# Substitutions in a minibinder against a BON domain-containing protein

The target was a BON domain-containing protein from Acidiphilium.

Target sequence: MPKTRPTASGGRLPWFVEPNAISVTVEGGAVRLSGTVHSPHERNLAATTAWSAPGTITVDNNITVS

Starting minibinder: SSKASELMTTLLTKFAVKIMRLLEQATEDSIEEVKEEAEKILDKAIKKVAEEFGEETVKEFKKHVKKVLKFIAKEVGGKIAEEIVKYLEKLLD

The predicted pose of the binder on its target:
Amino acid sequence: MPKTRPTASGGRLPWFVEPNAISVTVEGGAVRLSGTVHSPHERNLAATTAWSAPGTITVDNNITVS
Amino acid sequence: SSKASELMTTLLTKFAVKIMRLLEQATEDSIEEVKEEAEKILDKAIKKVAEEFGEETVKEFKKHVKKVLKFIAKEVGGKIAEEIVKYLEKLLD
């Protein structure tokens, strides 16, 4: 559990607002994932979500966990 | 269209990771701020789909978003994540 709190108001949350942690390339049914996330859960979710999306035929998951 | 499917896949996947990251760090003290930020992320994705492909595609996108939100709630677990996911699901109704 984190030891620090985000702000209570709708200000910026630096660790929350790095939304471009991953790159997604989609060509027809082929999905390629890359980038860096904080946890295996995030990496697995990216792949699961890509597989569940309409028209996905393959997923190449190159995301790293740091 | 195939371009609509590509956009939905991209937006769904990026949305899922962003939301999971928020929920993994949410606390009793931050829950309202997390709801607000998650709503902004969701609204931006919906607007992008609407602008590119129109309202029928938005309806399909929302169905997929609901499925992703349910999965995220199970993976993160706990009452805080469940409350935030329920909030977001109501916005999709």
């Amino acid at each position: 559990m984190p030891k620090t709190r985000p702000t209570a108001s709708g200000g910026r949350l630096p660790w929350f607002v790095e939304p471009n942690a991953i790159s997604v390339t989609v060509e027809g049914g082929a999905v390629r994932l890359s980038g860096t996330v904080h946890s295996p859960h995030e990496r697995n979710l990216a792949a699961t979500t890509a597989w569940s999306a309409p028209g996905t035929i393959t997923v190449d998951n190159n995301i790293t966990v740091s | 269209s195939s371009k609509a499917s590509e956009l939905m896949t991209t937006l769904l996947t990026k949305f899922a990771v962003k939301i999971m990251r928020l929920l993994e760090q949410a606390t009793e003290d931050s829950i309202e701020e997390v709801k607000e930020e998650a709503e902004k992320i969701l609204d931006k994705a919906i607007k992008k789909v609407a602008e590119e492909f129109g309202e029928e595609t938005v309806k399909e996108f929302k169905k997929h978003v609901k499925k992703v939100l349910k999965f995220i709630a199970k993976e993160v677990g706990g009452k805080i994540a469940e409350e935030i996911v329920k909030y977001l699901e109501k916005l999709l109704d």

All structures and binding outcomes described here were computed, and none was measured.

## Round 1: Lys14 to Tyr

With Lys14 to Tyr, predicted binding deteriorated sharply relative to the template (the best design so far, here the starting one). In the binder's helix 1, lysine had rested against target Val24. Tyrosine also reached target Phe16, Ile22 and Ser23 and hydrogen-bonded to the backbone of Ile22 and Val24. The binder shifted, however, suggesting that the ring could not fit the original arrangement.

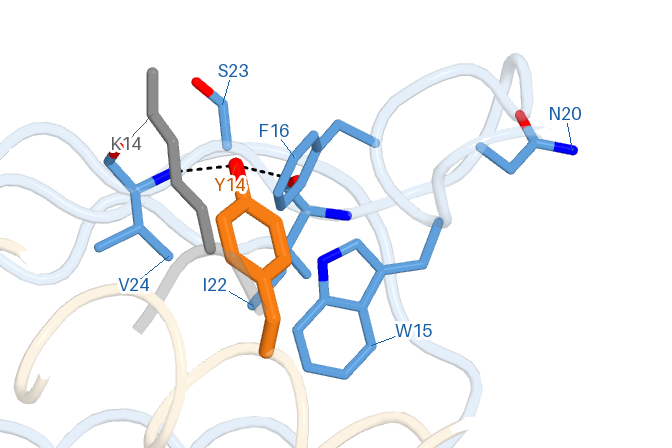
Lys14 (gray) to Tyr (orange), with target residues including Phe16, Ile22, Ser23 and Val24 in blue. Throughout, dashed lines are the polar contacts of just the one model drawn; a bond that most other predictions lack is treated as absent in the text.

## Round 2: Lys14 to Leu

Introducing Lys14 to Leu greatly decreased predicted affinity. Leucine met target Phe16, Ile22 and Val24, but the binder moved again. Despite new contacts elsewhere, binder Glu24 and Glu75 lost their hydrogen bonds to target Ser39 and His41, respectively. Both replacements for lysine may have drawn the helix into a poorer position.

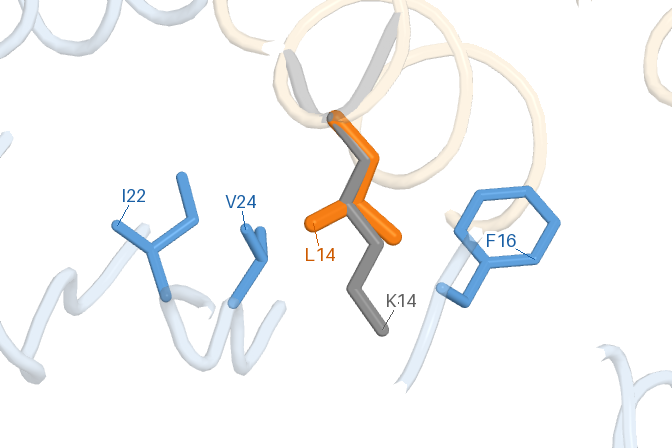
Lys14 to Leu near target Phe16, Ile22 and Val24, with the old binder superimposed on the new pose.

## Round 3: His64 to Tyr

The His64 to Tyr variant was predicted to bind more strongly, and it became the template. Histidine, in helix 3, had contacted target Pro54, whereas tyrosine covered Ala53 as well. Its larger ring plausibly suited these small, nonpolar loop residues.

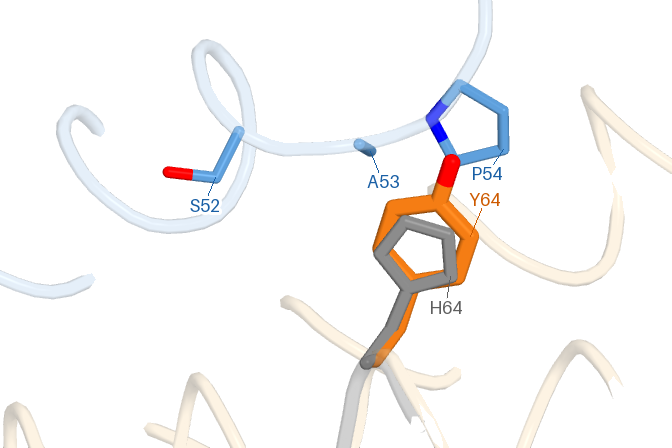
His64 to Tyr beside target Ser52, Ala53 and Pro54.

## Round 4: Glu6 to Met

After Glu6 to Met, modelled binding fell below the template's. This helix 1 position kept its contact with target Val26 but lost its hydrogen bond to the backbone of target Gly28. Methionine has no carboxylate to accept that bond, which probably explained the decline.

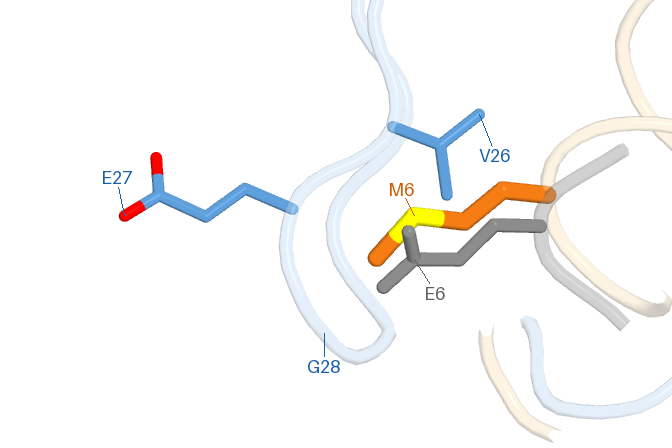
Glu6 to Met beside target Val26, Glu27 and Gly28.

## Round 5: Ala16 to Ile

The substitution Ala16 to Ile cut computed affinity severely. Alanine, in helix 1, had nestled against target Leu45 and Thr49, while the variant could not be placed reliably on the target. A branched side chain was probably too bulky where the two helices met.

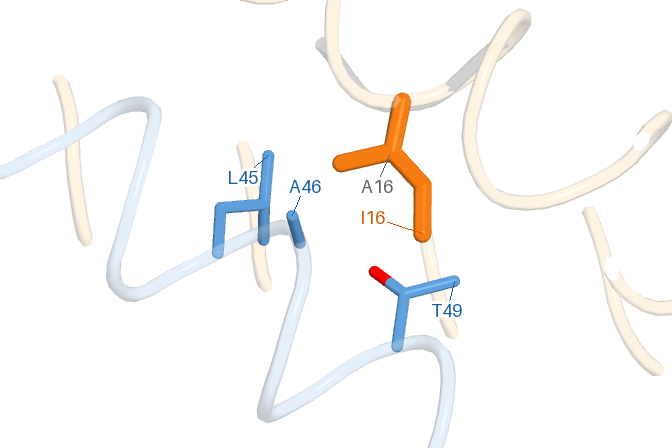
Ala16 to Ile near target Leu45, Ala46 and Thr49, with the variant superimposed on the template's pose.

## Round 6: Val17 to Leu

The Val17 to Leu variant was expected to bind less strongly than the template. From helix 1, leucine retained valine's contacts with target Ile22 and Ala46 and added Glu42. Binder Arg21 exchanged packing against Glu42 for a salt bridge, while binder Glu24 lost its hydrogen bond to target Ser39. The longer side chain may have disturbed this polar cluster.

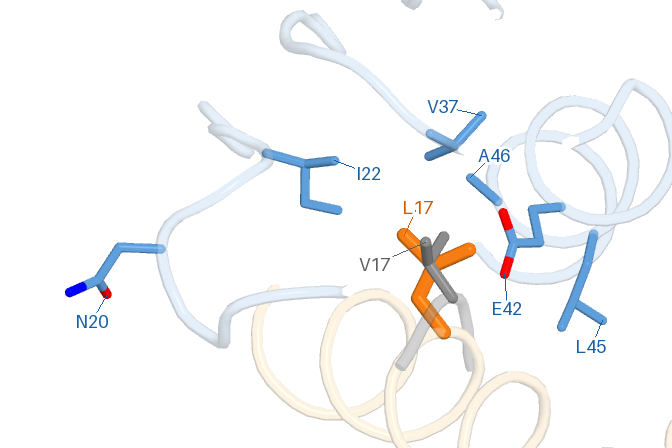
Val17 to Leu among target Ile22, Glu42, Leu45 and Ala46.

## Round 7: Thr13 to Ser

With Thr13 to Ser, predicted binding dropped far below the template's. Threonine, in helix 1, had sat against target Val24 and Ala46, but serine only grazed these and their neighbours. Removing the methyl group probably left a nonpolar hollow underfilled.

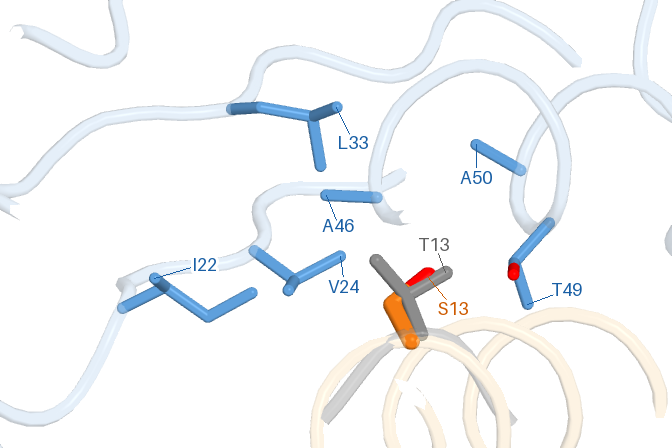
Thr13 to Ser among target Ile22, Val24, Ala46, Thr49 and Ala50.

## Round 8: Glu37 to Lys

Introducing Glu37 to Lys left predicted affinity about the same, and the template was retained. Glutamate, in helix 2, had leaned on target Phe16, which lysine hardly reached. Tolerance of a charge reversal suggested that this loop contact contributed little.

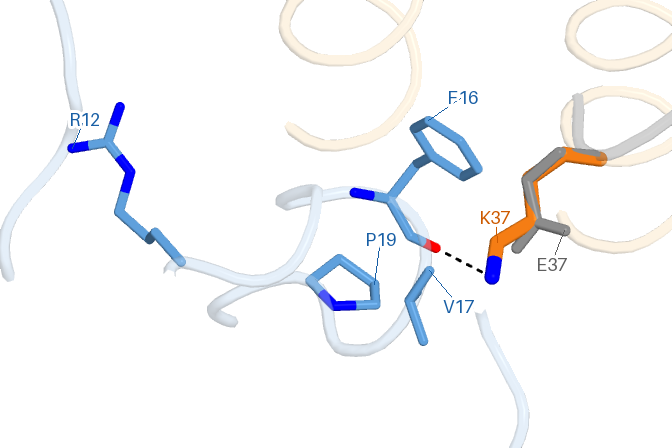
Glu37 to Lys near target Arg12, Phe16, Val17 and Pro19.

## Round 9: Leu12 to Lys

The Leu12 to Lys variant was modelled as binding far less strongly. Leucine, in helix 1, had brushed target Thr49 and Ala53, and lysine brushed only Thr49. The binder shifted, separating its Thr9 from target Val31 and its Ala16 from target Thr49. Leucine may have helped seat the helix despite its light contact.

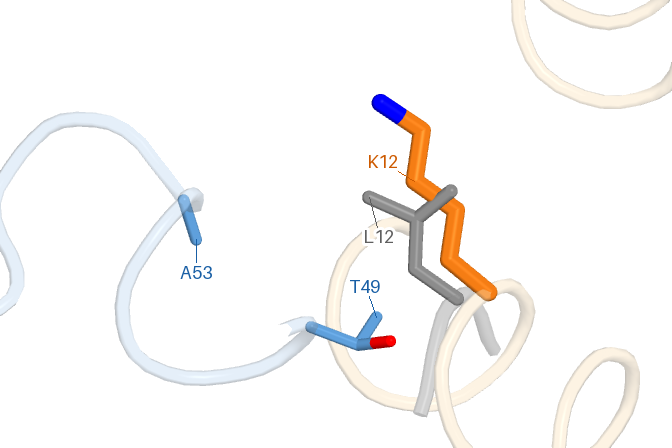
Leu12 to Lys beside target Thr49 and Ala53.

## Round 10: Glu36 to Val

After Glu36 to Val, computed binding stayed roughly level with the template's, and the substitution was not kept. Neither side chain at this helix 2 position engaged the target consistently, which fitted the neutral result.

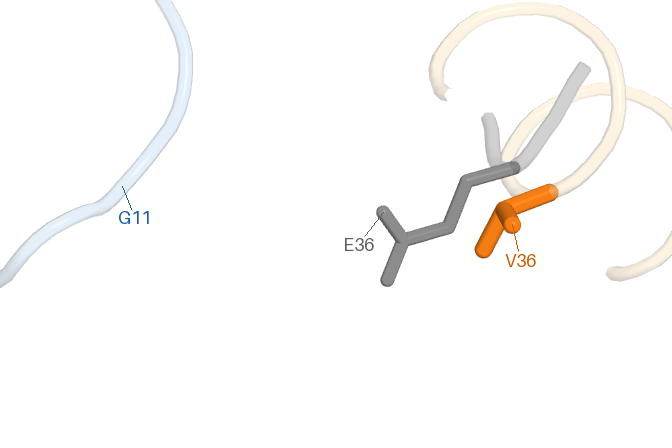
Glu36 to Val, shown with target Gly11.

## Round 11: Leu22 to Pro

Changing Leu22 to Pro decreased predicted affinity. This helix 1 position switched its contact from target Phe16 to Trp15. Binder Arg21 stopped packing against target Glu42, and binder Glu24 lost its bond to target Ser39. Proline cannot donate a backbone hydrogen bond, so it may have distorted the turn carrying those residues.

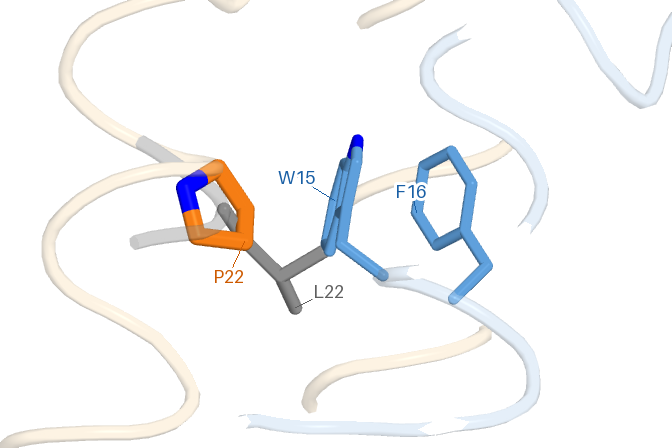
Leu22 to Pro beside target Trp15 and Phe16.

## Round 12: Leu12 to Met

The Leu12 to Met variant was predicted to bind much more weakly. Like lysine, methionine kept a faint contact with target Thr49 but none with Ala53. Binder Tyr64 left target Ala53 and Pro54 for Thr49, and binder Phe71 left target Thr48 for Leu45. Hydrophobicity alone thus seemed insufficient, and leucine's branched shape may have supported the surrounding interface.

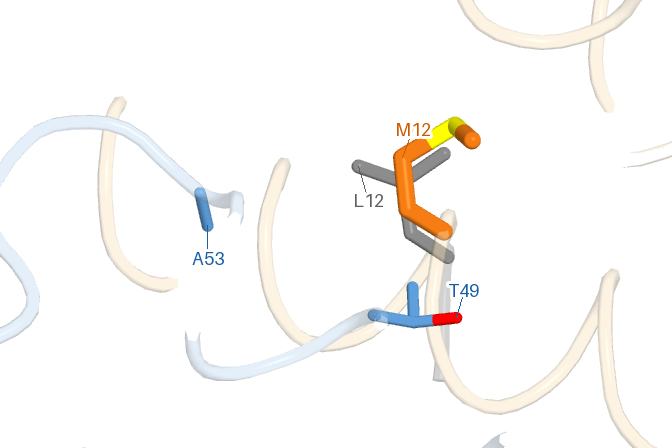
Leu12 to Met beside target Thr49 and Ala53.

## Round 13: Arg21 to Leu

With Arg21 to Leu, modelled binding deteriorated greatly. Arginine, in helix 1, had formed a salt bridge with target Glu18, hydrogen-bonded to His38 and lain against His38 and Glu42. No dependable placement emerged for the variant, probably because leucine offered this polar patch neither a charge nor a side-chain hydrogen bond.

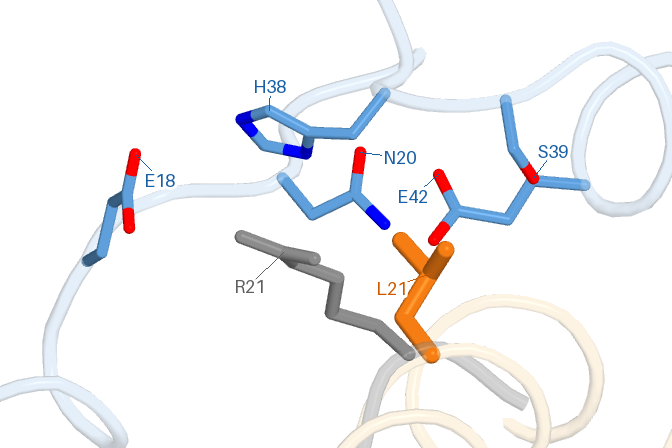
Arg21 to Leu near target Glu18, His38 and Glu42, with the variant superimposed on the template's pose.

## Round 14: Ile72 to Met

Introducing Ile72 to Met lowered computed affinity. Both side chains reached target Leu45 from helix 3, so the direct contact did not explain the loss. The cost may have been indirect, since binder Glu75 lost its hydrogen bond to target His41 and binder Thr9 parted from target Val31.

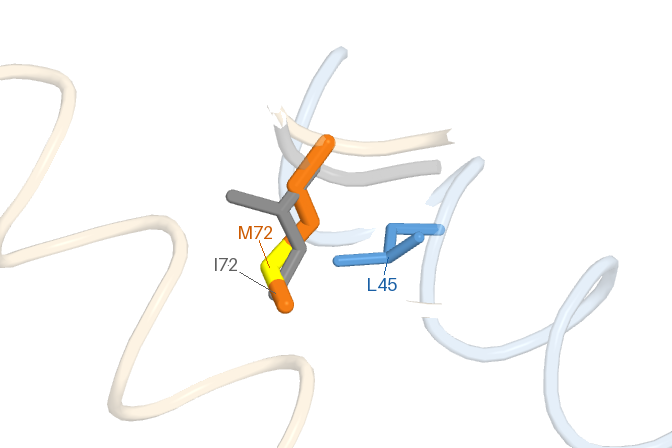
Ile72 to Met beside target Leu45.

## Round 15: Glu33 to Leu

The Glu33 to Leu variant was expected to bind about as strongly as the template, and it was not carried forward. In helix 2, glutamate had touched target Leu13 and Phe16, whereas leucine kept only Leu13. Binder Val34 also left target Trp15, again suggesting that these loop contacts mattered little.

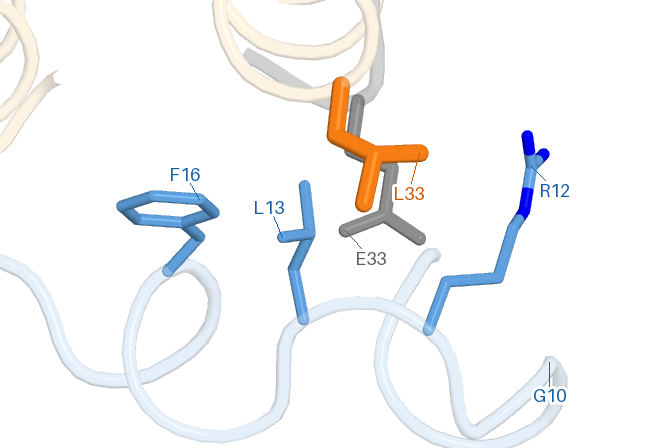
Glu33 to Leu near target Arg12, Leu13 and Phe16.

## Round 16: Thr13 to Val

After Thr13 to Val, predicted binding improved, and this variant, which retained Tyr64, became the template. Valine preserved threonine's contacts with target Val24 and Ala46 and added Thr49 and Ala50. It has nearly the same shape, with a methyl replacing the hydroxyl. The progression from serine through threonine to valine suggested that this hollow rewarded nonpolar filling.

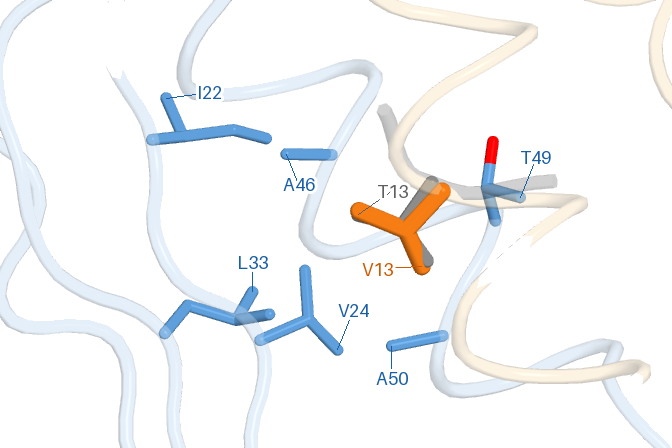
Thr13 to Val among target Val24, Ala46, Thr49 and Ala50.

## Round 17: Phe71 to Leu

Changing Phe71 to Leu left modelled affinity essentially unchanged, so the template kept phenylalanine. Its ring, in helix 3, had rested on target Thr48 and Ser52, whereas leucine only skimmed that helix. Either the ring contributed little, or new packing between binder Glu75 and target His41 compensated.

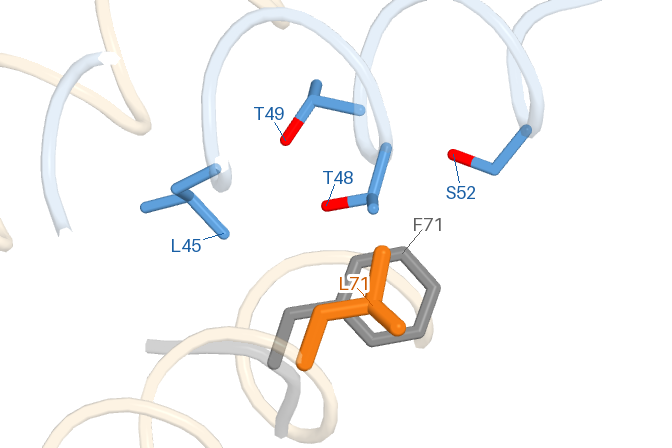
Phe71 to Leu beside target Leu45, Thr48, Thr49 and Ser52.

## Round 18: Val17 to Leu

The Val17 to Leu variant, now made alongside Val13, was predicted to bind about as strongly as the template and was not adopted. Leucine kept target Ile22 and Ala46 and traded Asn20 for Glu42. Binder Arg21 and Glu24 stopped packing against Glu42, but the hydrogen bond to target Ser39 survived. That may explain why a substitution that hurt alongside Thr13 was tolerated here.

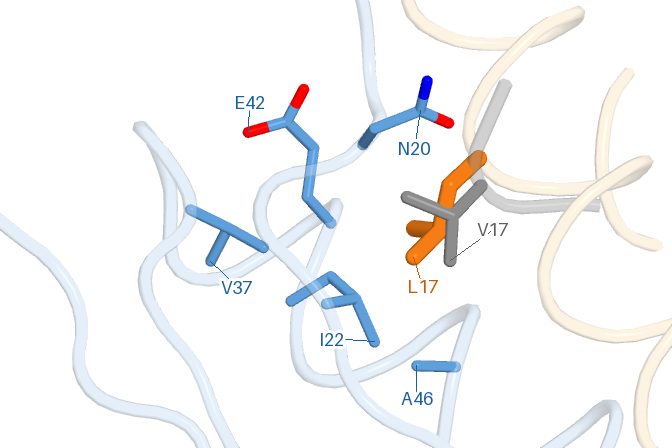
Val17 to Leu among target Asn20, Ile22, Glu42 and Ala46.

## The final design: His64 to Tyr and Thr13 to Val

The best design carried His64 to Tyr and Thr13 to Val. Its predicted binding was far better than the starting design's, and its interface was modelled with confidence.

Final sequence: SSKASELMTTLLVKFAVKIMRLLEQATEDSIEEVKEEAEKILDKAIKKVAEEFGEETVKEFKKYVKKVLKFIAKEVGGKIAEEIVKYLEKLLD

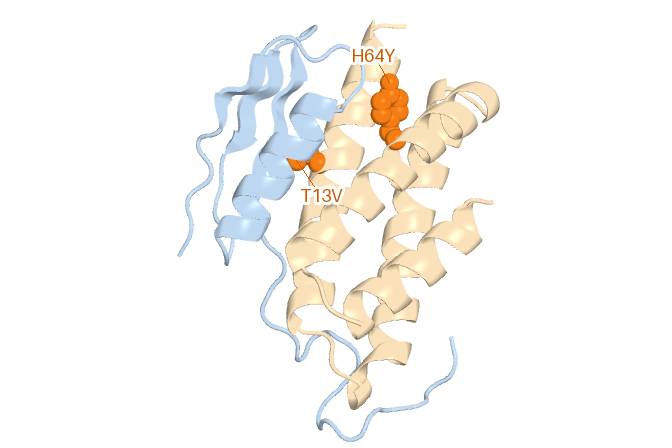
The final complex, with the target pale blue, the binder pale orange and the substituted side chains, Val13 and Tyr64, as orange spheres.

## What this target wants from a binder

The predictions favored an interface carried by helix 1, with compact nonpolar side chains at its centre. Binder Val13 fitted between target Val24, Ala46, Thr49 and Ala50, binder Ala16 lay against target Leu45 and Thr49, and binder Val17 met target Ile22 and Ala46. Helix 3 added an aromatic Tyr64 over target Ala53 and Pro54 and a branched Ile72 on target Leu45.

Around that centre, they favored polar partners: binder Glu6 for the backbone of target Gly28, and binder Arg21 for target His38 and Glu42. Less direct evidence supported keeping the hydrogen bonds from binder Glu24 and Glu75 to target Ser39 and His41.

In the binder, the predictions disfavored extra bulk at position 16, a smaller side chain at 13, proline at 22, methionine at 6 or 72, and every replacement tried for Leu12, Lys14 and Arg21. Substitutions at 33, 36, 37 and 71 made little difference. Added contacts were favored only when the binder kept its seating and its surrounding hydrogen bonds.